# Side-chain edits in a nanobody designed against a DUF427 domain-containing protein

Target, a DUF427 domain-containing protein: MKEFEAMTDRPIKRPGPDHPITIEPNPARILVTVAGRVVADTRAALTLREASYPPVQYIPRKDVDMSLLERTDQSTYCPYKGDCAYYSLPLGGDCCVNAVWTYEAPFAPVAAIENHLAFYPDRVEVAEEKAVR

Starting nanobody binder, numbered sequentially: QVQLVETGGGLVQPGGSLRLSCTASGFTLSDYYTYWVRQAPGKGLEWLSGILGKRGTISYARSVKGRFTISRDNAKNTLYLQMNSLQPDDTAVYFCVKMTSIHPDEDFEEYWGQGTQVTVSS

Backbone model:
């Protein structure tokens, strides 16, 4: 039901005062590990802030070891960002099914997150290390 | 009927401390993404800190990291925010929020408490 309603009536909304979205460079090191293996290591993440929601770190695809990821057929839709695709991390087992998401064709207001991946921080280990010192 | 009730706000001097509590009913805190957000006078909403999922993964906004500590007491179904080294720009209404999904782009709902006022002034 939800999937059909979302795809049948696919509203497109623009960020604004009632639903702000900002995207800013994050100079901190972001390290993602699963089962002792480094999946991503970057100092070029983008922090996406949306409304009152927790910030999300979007990691450049080039800084992710894509050989550890398996694209799935899971799909969701965001009226502000577009169609969302998912990856699993097989090394992490069942808890890491669909633990990675990405917007392959994000809407113009959030185009900066194209070619970036985000990770569920309660399913994989995501560490943020300060960029200084 | 999901409810979140914040308590513990008040007037405090600069450099002081307060502990906020958020008591949840109608759901189990550890099953969901729960967090603190604030709204200062004339400003937008600012996410502060949250506890993610059953693993209890904690994160902080840079503006409060090192000064604020989030914690959760699952037996009391209560979320806490210990606020230290408070400054006048921490003056705001503080809200406890529950989201049904960890990923905000999924089909999710959010539930808000009524808020508690924190005022940092001499």
């Amino acid at each position: 039901m939800k999937e059909f309603e979302a795809m049948t009536d696919r509203p497109i909304k623009r960020p604004g005062p009632d639903h702000p979205i900002t995207i800013e460079p994050n100079p901190a090191r972001i390290l993602v590990t699963v089962a002792g293996r480094v999946v991503a290591d970057t100092r070029a993440a983008l922090t996406l802030r949306e409304a009152s929601y927790p910030p999300v770190q979007y990691i450049p695809r080039k800084d992710v070891d894509m050989s550890l990821l398996e694209r799935t057929d899971q799909s969701t839709y965001c009226p502000y960002k577009g169609d969302c695709a998912y990856y699993s991390l097989p090394l992490g087992g069942d808890c890491c099914v669909n633990a990675v998401w990405t917007y392959e064709a994000p809407f113009a207001p959030v185009a900066a997150i194209e070619n970036h991946l985000a990770f569920y921080p309660d399913r994989v280990e995501v560490a943020e290390e300060k960029a200084v010192r | 009927q999901v409810q979140l009730v914040e308590t513990g706000g008040g007037l405090v001097q600069p450099g002081g401390s307060l502990r906020l509590s958020c008591t949840a009913s109608g759901f189990t805190l550890s099953d969901y993404y729960t967090y603190w957000v604030r709204q200062a006078p004339g400003k937008g909403l600012e996410w502060l800190s949250g506890i993610l999922g059953k693993r209890g993964t904690i994160s902080y906004a840079r503006s409060v990291k090192g000064r604020f500590t989030i914690s959760r007491d699952n037996a009391k179904n209560t979320l806490y925010l210990q606020m230290n080294s408070l400054q006048p720009d921490d003056t705001a209404v503080y809200f406890c929020v529950k989201m049904t999904s960890i990923h905000p782009d999924e089909d999710f709902e959010e539930y808000w408490g009524q808020g508690t006022q924190v005022t940092v002034s001499s």

All structures and outcomes described here are computed predictions, with no binding measurements behind them.

## 1. R55I

The CDR2 edit R55I is strongly disfavored by the calculation. Binder R55 rests against target D122 and hydrogen bonds to its backbone, whereas the variant has no reliably predicted binding position. The isoleucine side chain cannot donate a hydrogen bond, which may explain the loss. The starting design remains the current lead.

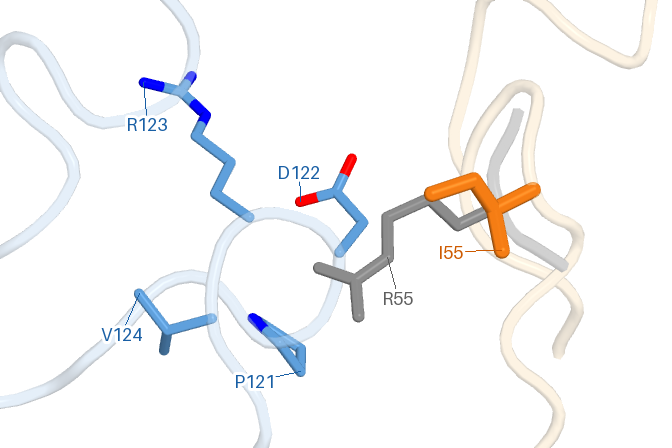
R55I beside target P121, D122, R123 and V124, with the old side chain in gray, the new one in orange and target residues in blue. These views use one predicted model apiece and draw its polar contacts as dashes; the text follows the consensus of the predictions, so the two can differ.

## 2. Y33R

Y33R, in CDR1, gives a far poorer predicted binder and is dropped. Binder Y33 lies against target P54, and with arginine the complex is no longer placed with confidence. Aromatic rings pair well with proline, and a flexible, charged side chain is probably a poor substitute.

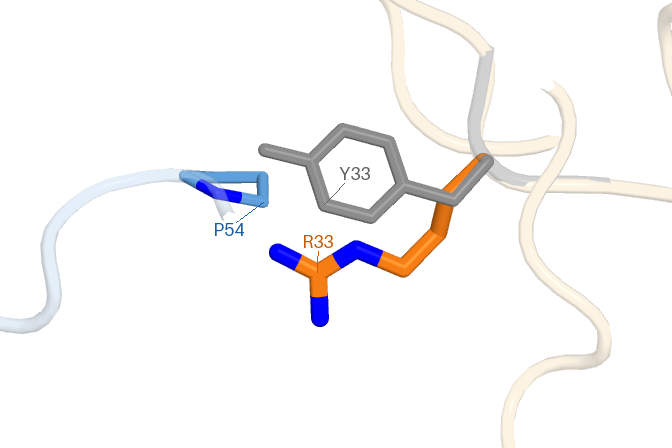
Y33R near target P54, with the variant laid onto the earlier design's pose.

## 3. L52N

In CDR2, L52N is predicted to be severely damaging and is not kept. Binder L52 contacts target P121 and D122, while the variant finds no dependable docking arrangement. A polar amide likely cannot replace the nonpolar surface that leucine offers the proline ring.

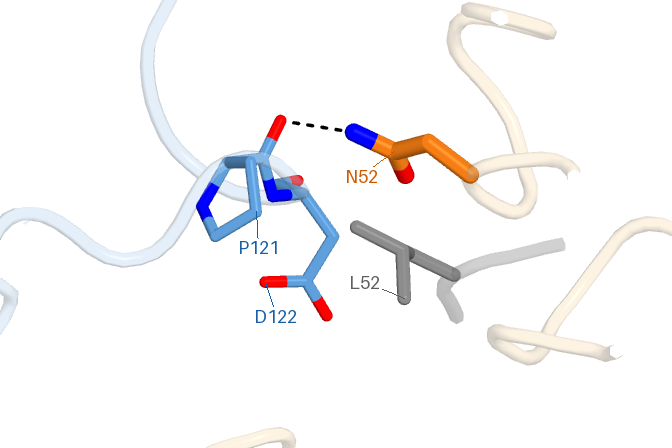
L52N beside target P121 and D122.

## 4. M99I

The calculation favors the CDR3 edit M99I, and this variant becomes the current lead. Methionine touches target Y53 and P54, but isoleucine keeps only P54. Binder T57 also loses its contacts with target P121, and binder R62 its salt bridge to target E128. These losses do not explain the gain, although the stiffer, branched side chain may steady the base of CDR3.

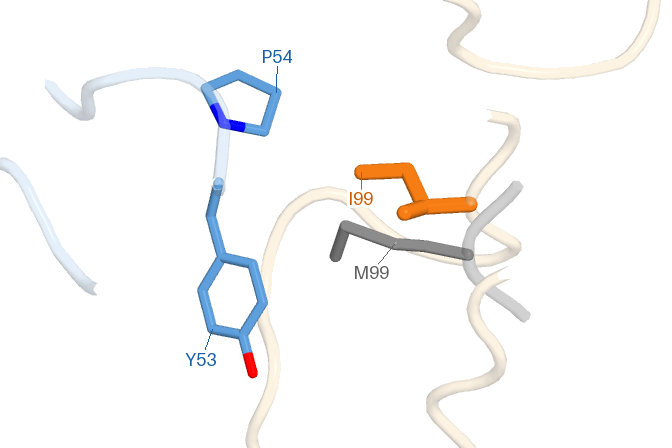
M99I next to target Y53 and P54.

## 5. Y33R with I99 present

Applied to the current lead, Y33R is far inferior by the score and is discarded. Here binder Y33 has no persistent target contact, yet arginine again leaves the binding mode uncertain. Direct packing therefore seems an incomplete explanation: tyrosine may support the neighboring binder loops, or arginine may be hard to accommodate.

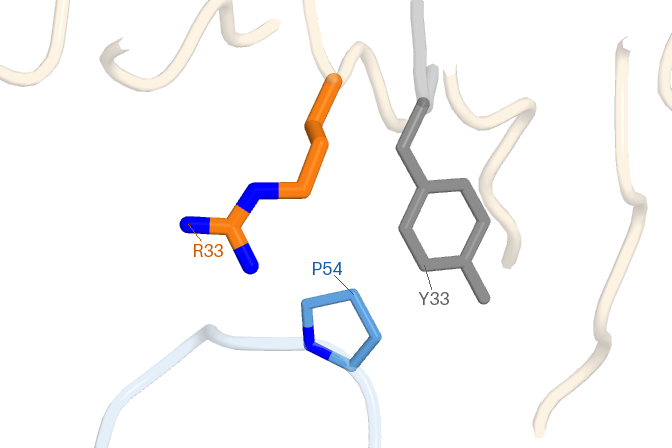
Y33R shown with target P54.

## 6. S101R and D105E

Together, the CDR3 edits S101R and D105E are computed to be unfavorable, and neither is retained. Binder S101 grazes target Y120, while R101 finds no lasting partner. Binder D105 hydrogen bonds to target T76 and Y103 and lies against T76 and C78. The longer E105 keeps only the T76 packing and bonds to target Y86 instead. Among other shifts, binder I102 leaves target P54. Neither edit can be blamed individually.

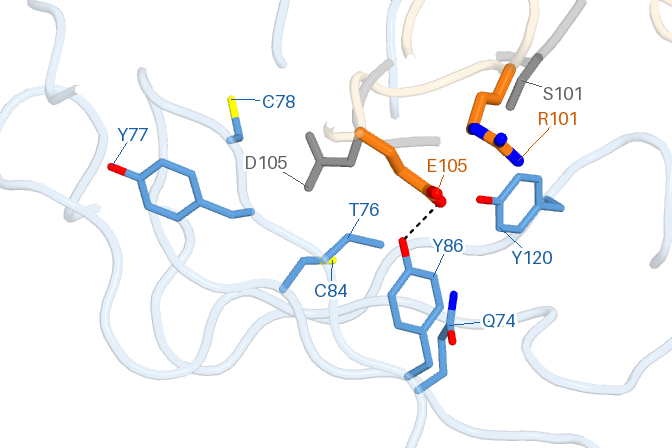
S101R and D105E among target T76, C78, Y86 and Y120.

## 7. I102F

I102F, in CDR3, is predicted to be tolerated, with about the same standing as the current lead, which stays in place. Binder I102 sits against target P54 and P121. Phenylalanine preserves these contacts and also reaches target D122, so there appears to be room for a ring but little benefit from it.

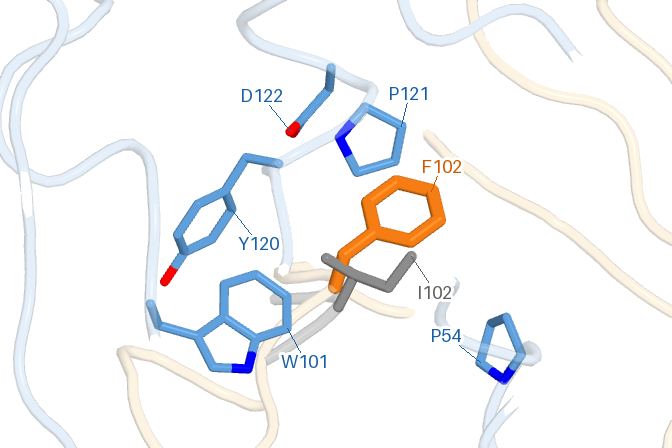
I102F with target P54, W101, Y120, P121 and D122.

## 8. I102L

The I102L variant is a poorer predicted binder and is set aside. Leucine holds on to target P121 but loses P54. Because it matches isoleucine in size and nonpolar character, the shape needed to span both prolines probably matters.

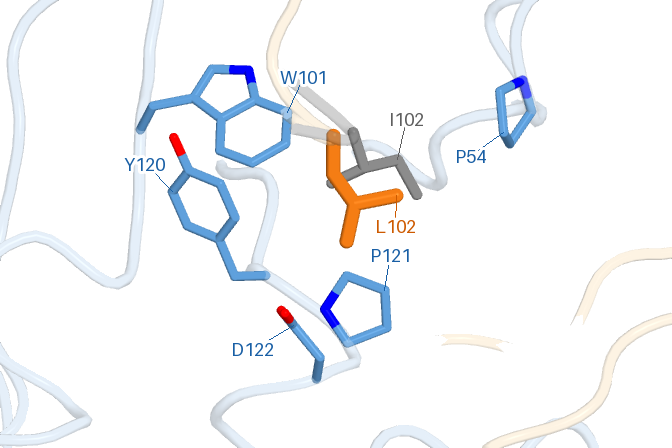
I102L with target P54, P121 and their neighbors.

## 9. I102E

I102E is disfavored by the calculation, so isoleucine stays. Glutamate likewise touches target P121 without P54, and binder H103 loses contact with target Y86 and Y120. New hydrogen bonds from binder Y35 to target S52 and from binder T57 to the target P121 backbone evidently do not compensate. A carboxylate seems ill suited to this proline-lined surface.

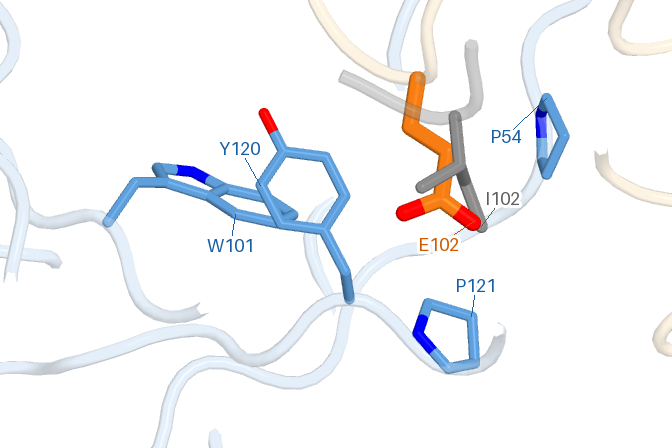
I102E with target P54, W101, Y120 and P121.

## 10. Y35W

The CDR1 edit Y35W is computed to be highly unfavorable and is not adopted. Binder Y35 presses against target P54, whereas the variant yields no trustworthy complex. The larger indole may crowd the target S52–P54 loop.

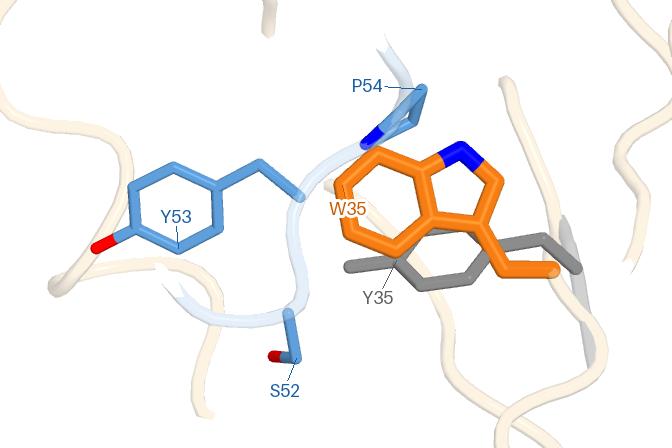
Y35W near target S52, Y53 and P54, with the variant laid onto the earlier design's pose.

## 11. G53S

G53S, in CDR2, is predicted to be advantageous and joins M99I in the current lead. Binder G53 makes no consistent target contact, but serine reaches target D122. Meanwhile, binder L52 shifts from target P121 to P54. A small polar side chain plausibly fills unused space beside the aspartate, and replacing glycine may also stiffen the loop.

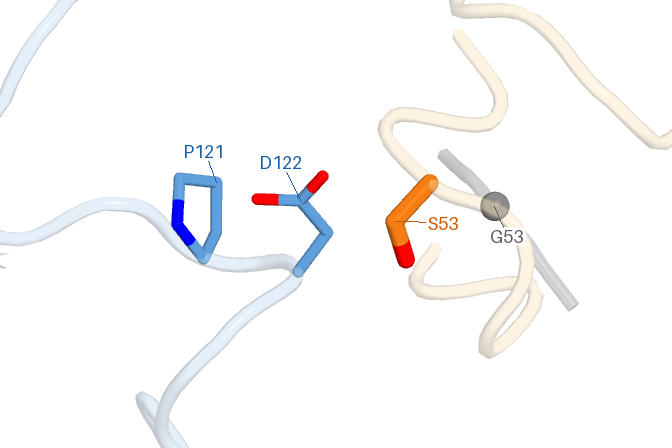
G53S beside target P121 and D122.

## 12. H103Q

By the score, the CDR3 edit H103Q is inferior, and histidine is retained. Binder H103 hydrogen bonds to target Y86 and nestles among target Y86, W101 and Y120. Glutamine keeps the bond and adds one to target Y103, but no longer packs against Y86. Binder D105 also loses its bonds to target T76 and Y103, while binder Y35 gains bonds to target S52. This aromatic cluster may prefer a flat ring to a flexible amide.

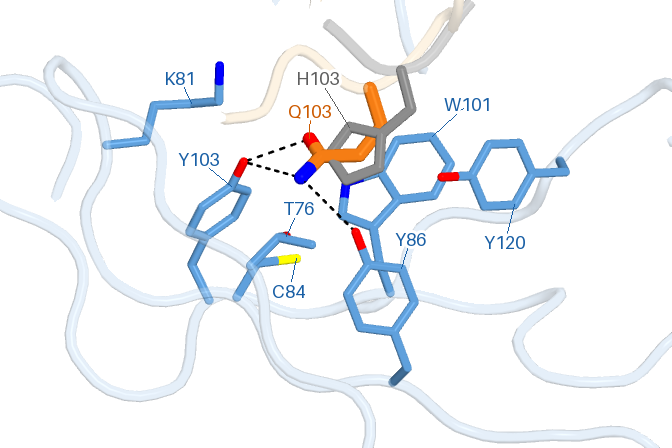
H103Q among target T76, Y86, W101, Y103 and Y120.

## 13. H103P

H103P produces a much poorer predicted binder and is also dropped. Proline gives up histidine's contacts with target Y86, W101 and Y120 and meets target Y53 instead. Binder P104 moves from target Y53 to C84 and W101, and binder D105 leaves target T76. The exchange suggests that proline, with its constrained backbone and no hydrogen bond donor, rearranges the CDR3 tip.

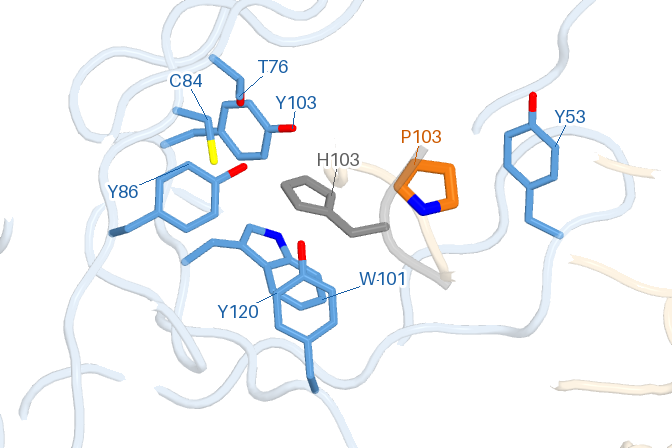
H103P among target Y53, C84, Y86, W101 and Y120.

## 14. S101D and P104M

The CDR3 pair S101D and P104M is superior by the score, and both edits enter the current lead. Where serine only brushes target Y120, binder D101 lies against it and forms a hydrogen bond. Binder M104 keeps proline's contact with target Y53 and extends to target C78, P79 and Y80, a largely nonpolar patch suited to methionine.

Elsewhere, binder Y35 gains hydrogen bonds to target S52, while the losses include the bond from binder D105 to target T76. Either edit, or both, could account for the improvement.

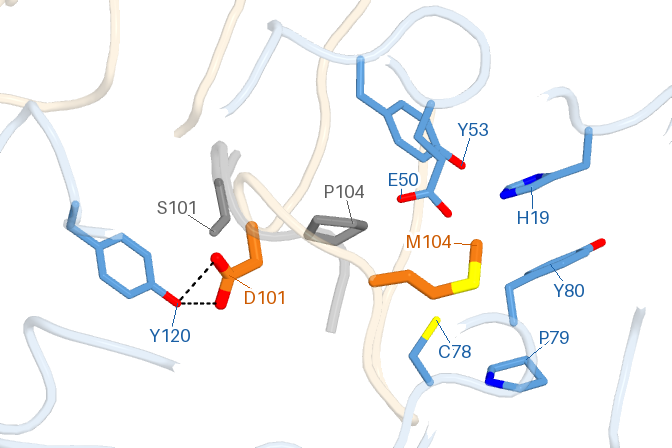
S101D and P104M with target Y53, C78, P79, Y80 and Y120.

## 15. I99M

The reversion I99M is predicted to be damaging, so the current lead keeps I99. Both side chains contact target Y53 and P54. With methionine, however, binder I102 loses target P54 and P121, and binder M104 loses target Y53. Consistent with variant 4, isoleucine may help by positioning the rest of CDR3.

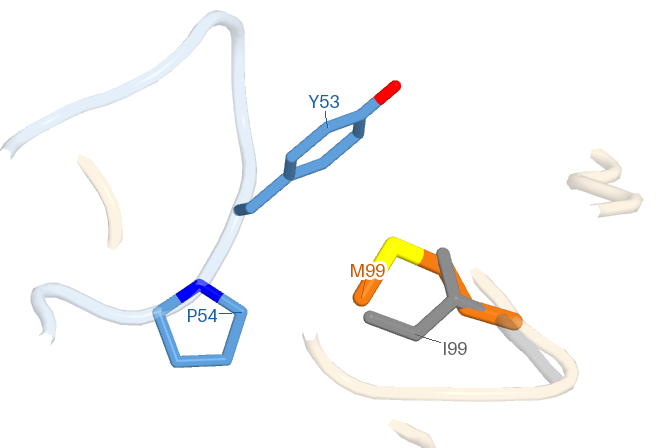
I99M next to target Y53 and P54.

## Final design and target preferences

Variant 14 is the best overall and a far better predicted binder than the starting design, with a confidently modelled interface. It carries G53S, M99I, S101D and P104M.

Final sequence: QVQLVETGGGLVQPGGSLRLSCTASGFTLSDYYTYWVRQAPGKGLEWLSGILSKRGTISYARSVKGRFTISRDNAKNTLYLQMNSLQPDDTAVYFCVKITDIHMDEDFEEYWGQGTQVTVSS

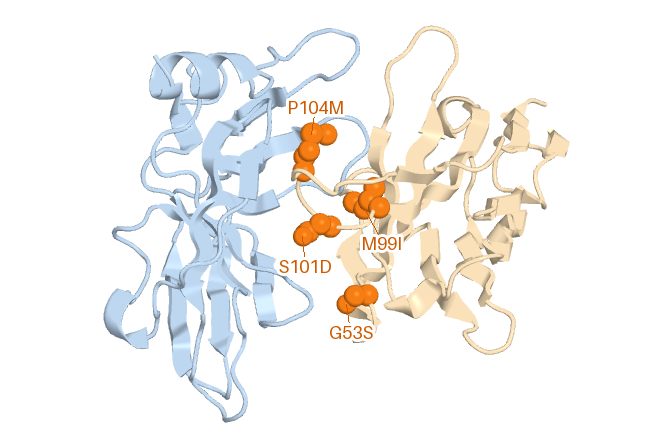
The final complex, with the target in pale blue, the binder in pale orange and side chains that differ from the start as orange spheres.

The predictions favor aromatic and nonpolar cover for the target S52–P55 loop, supplied by binder Y35, I99 and F108 and by framework residues including W47. Binder position 99 does better with isoleucine than methionine. Position 102 calls for a hydrophobic shape that bridges target P54 and P121, as isoleucine and phenylalanine do.

Around target P121–R123, the preferred arrangement combines nonpolar binder L52 with hydrogen bonding from binder Y33, S53 and R55. The target's aromatic cluster of Y86, W101, Y103 and Y120 suits the polar ring of binder H103. Binder D101 and M104 are favored as a pair, offering an acceptor to target Y120 and a long nonpolar chain to target C78–Y80.

The predictions weigh most heavily against the binder edits Y33R, Y35W, L52N, R55I and H103P. They also disfavor leucine or glutamate at binder position 102, glutamine at 103, and S101R combined with D105E.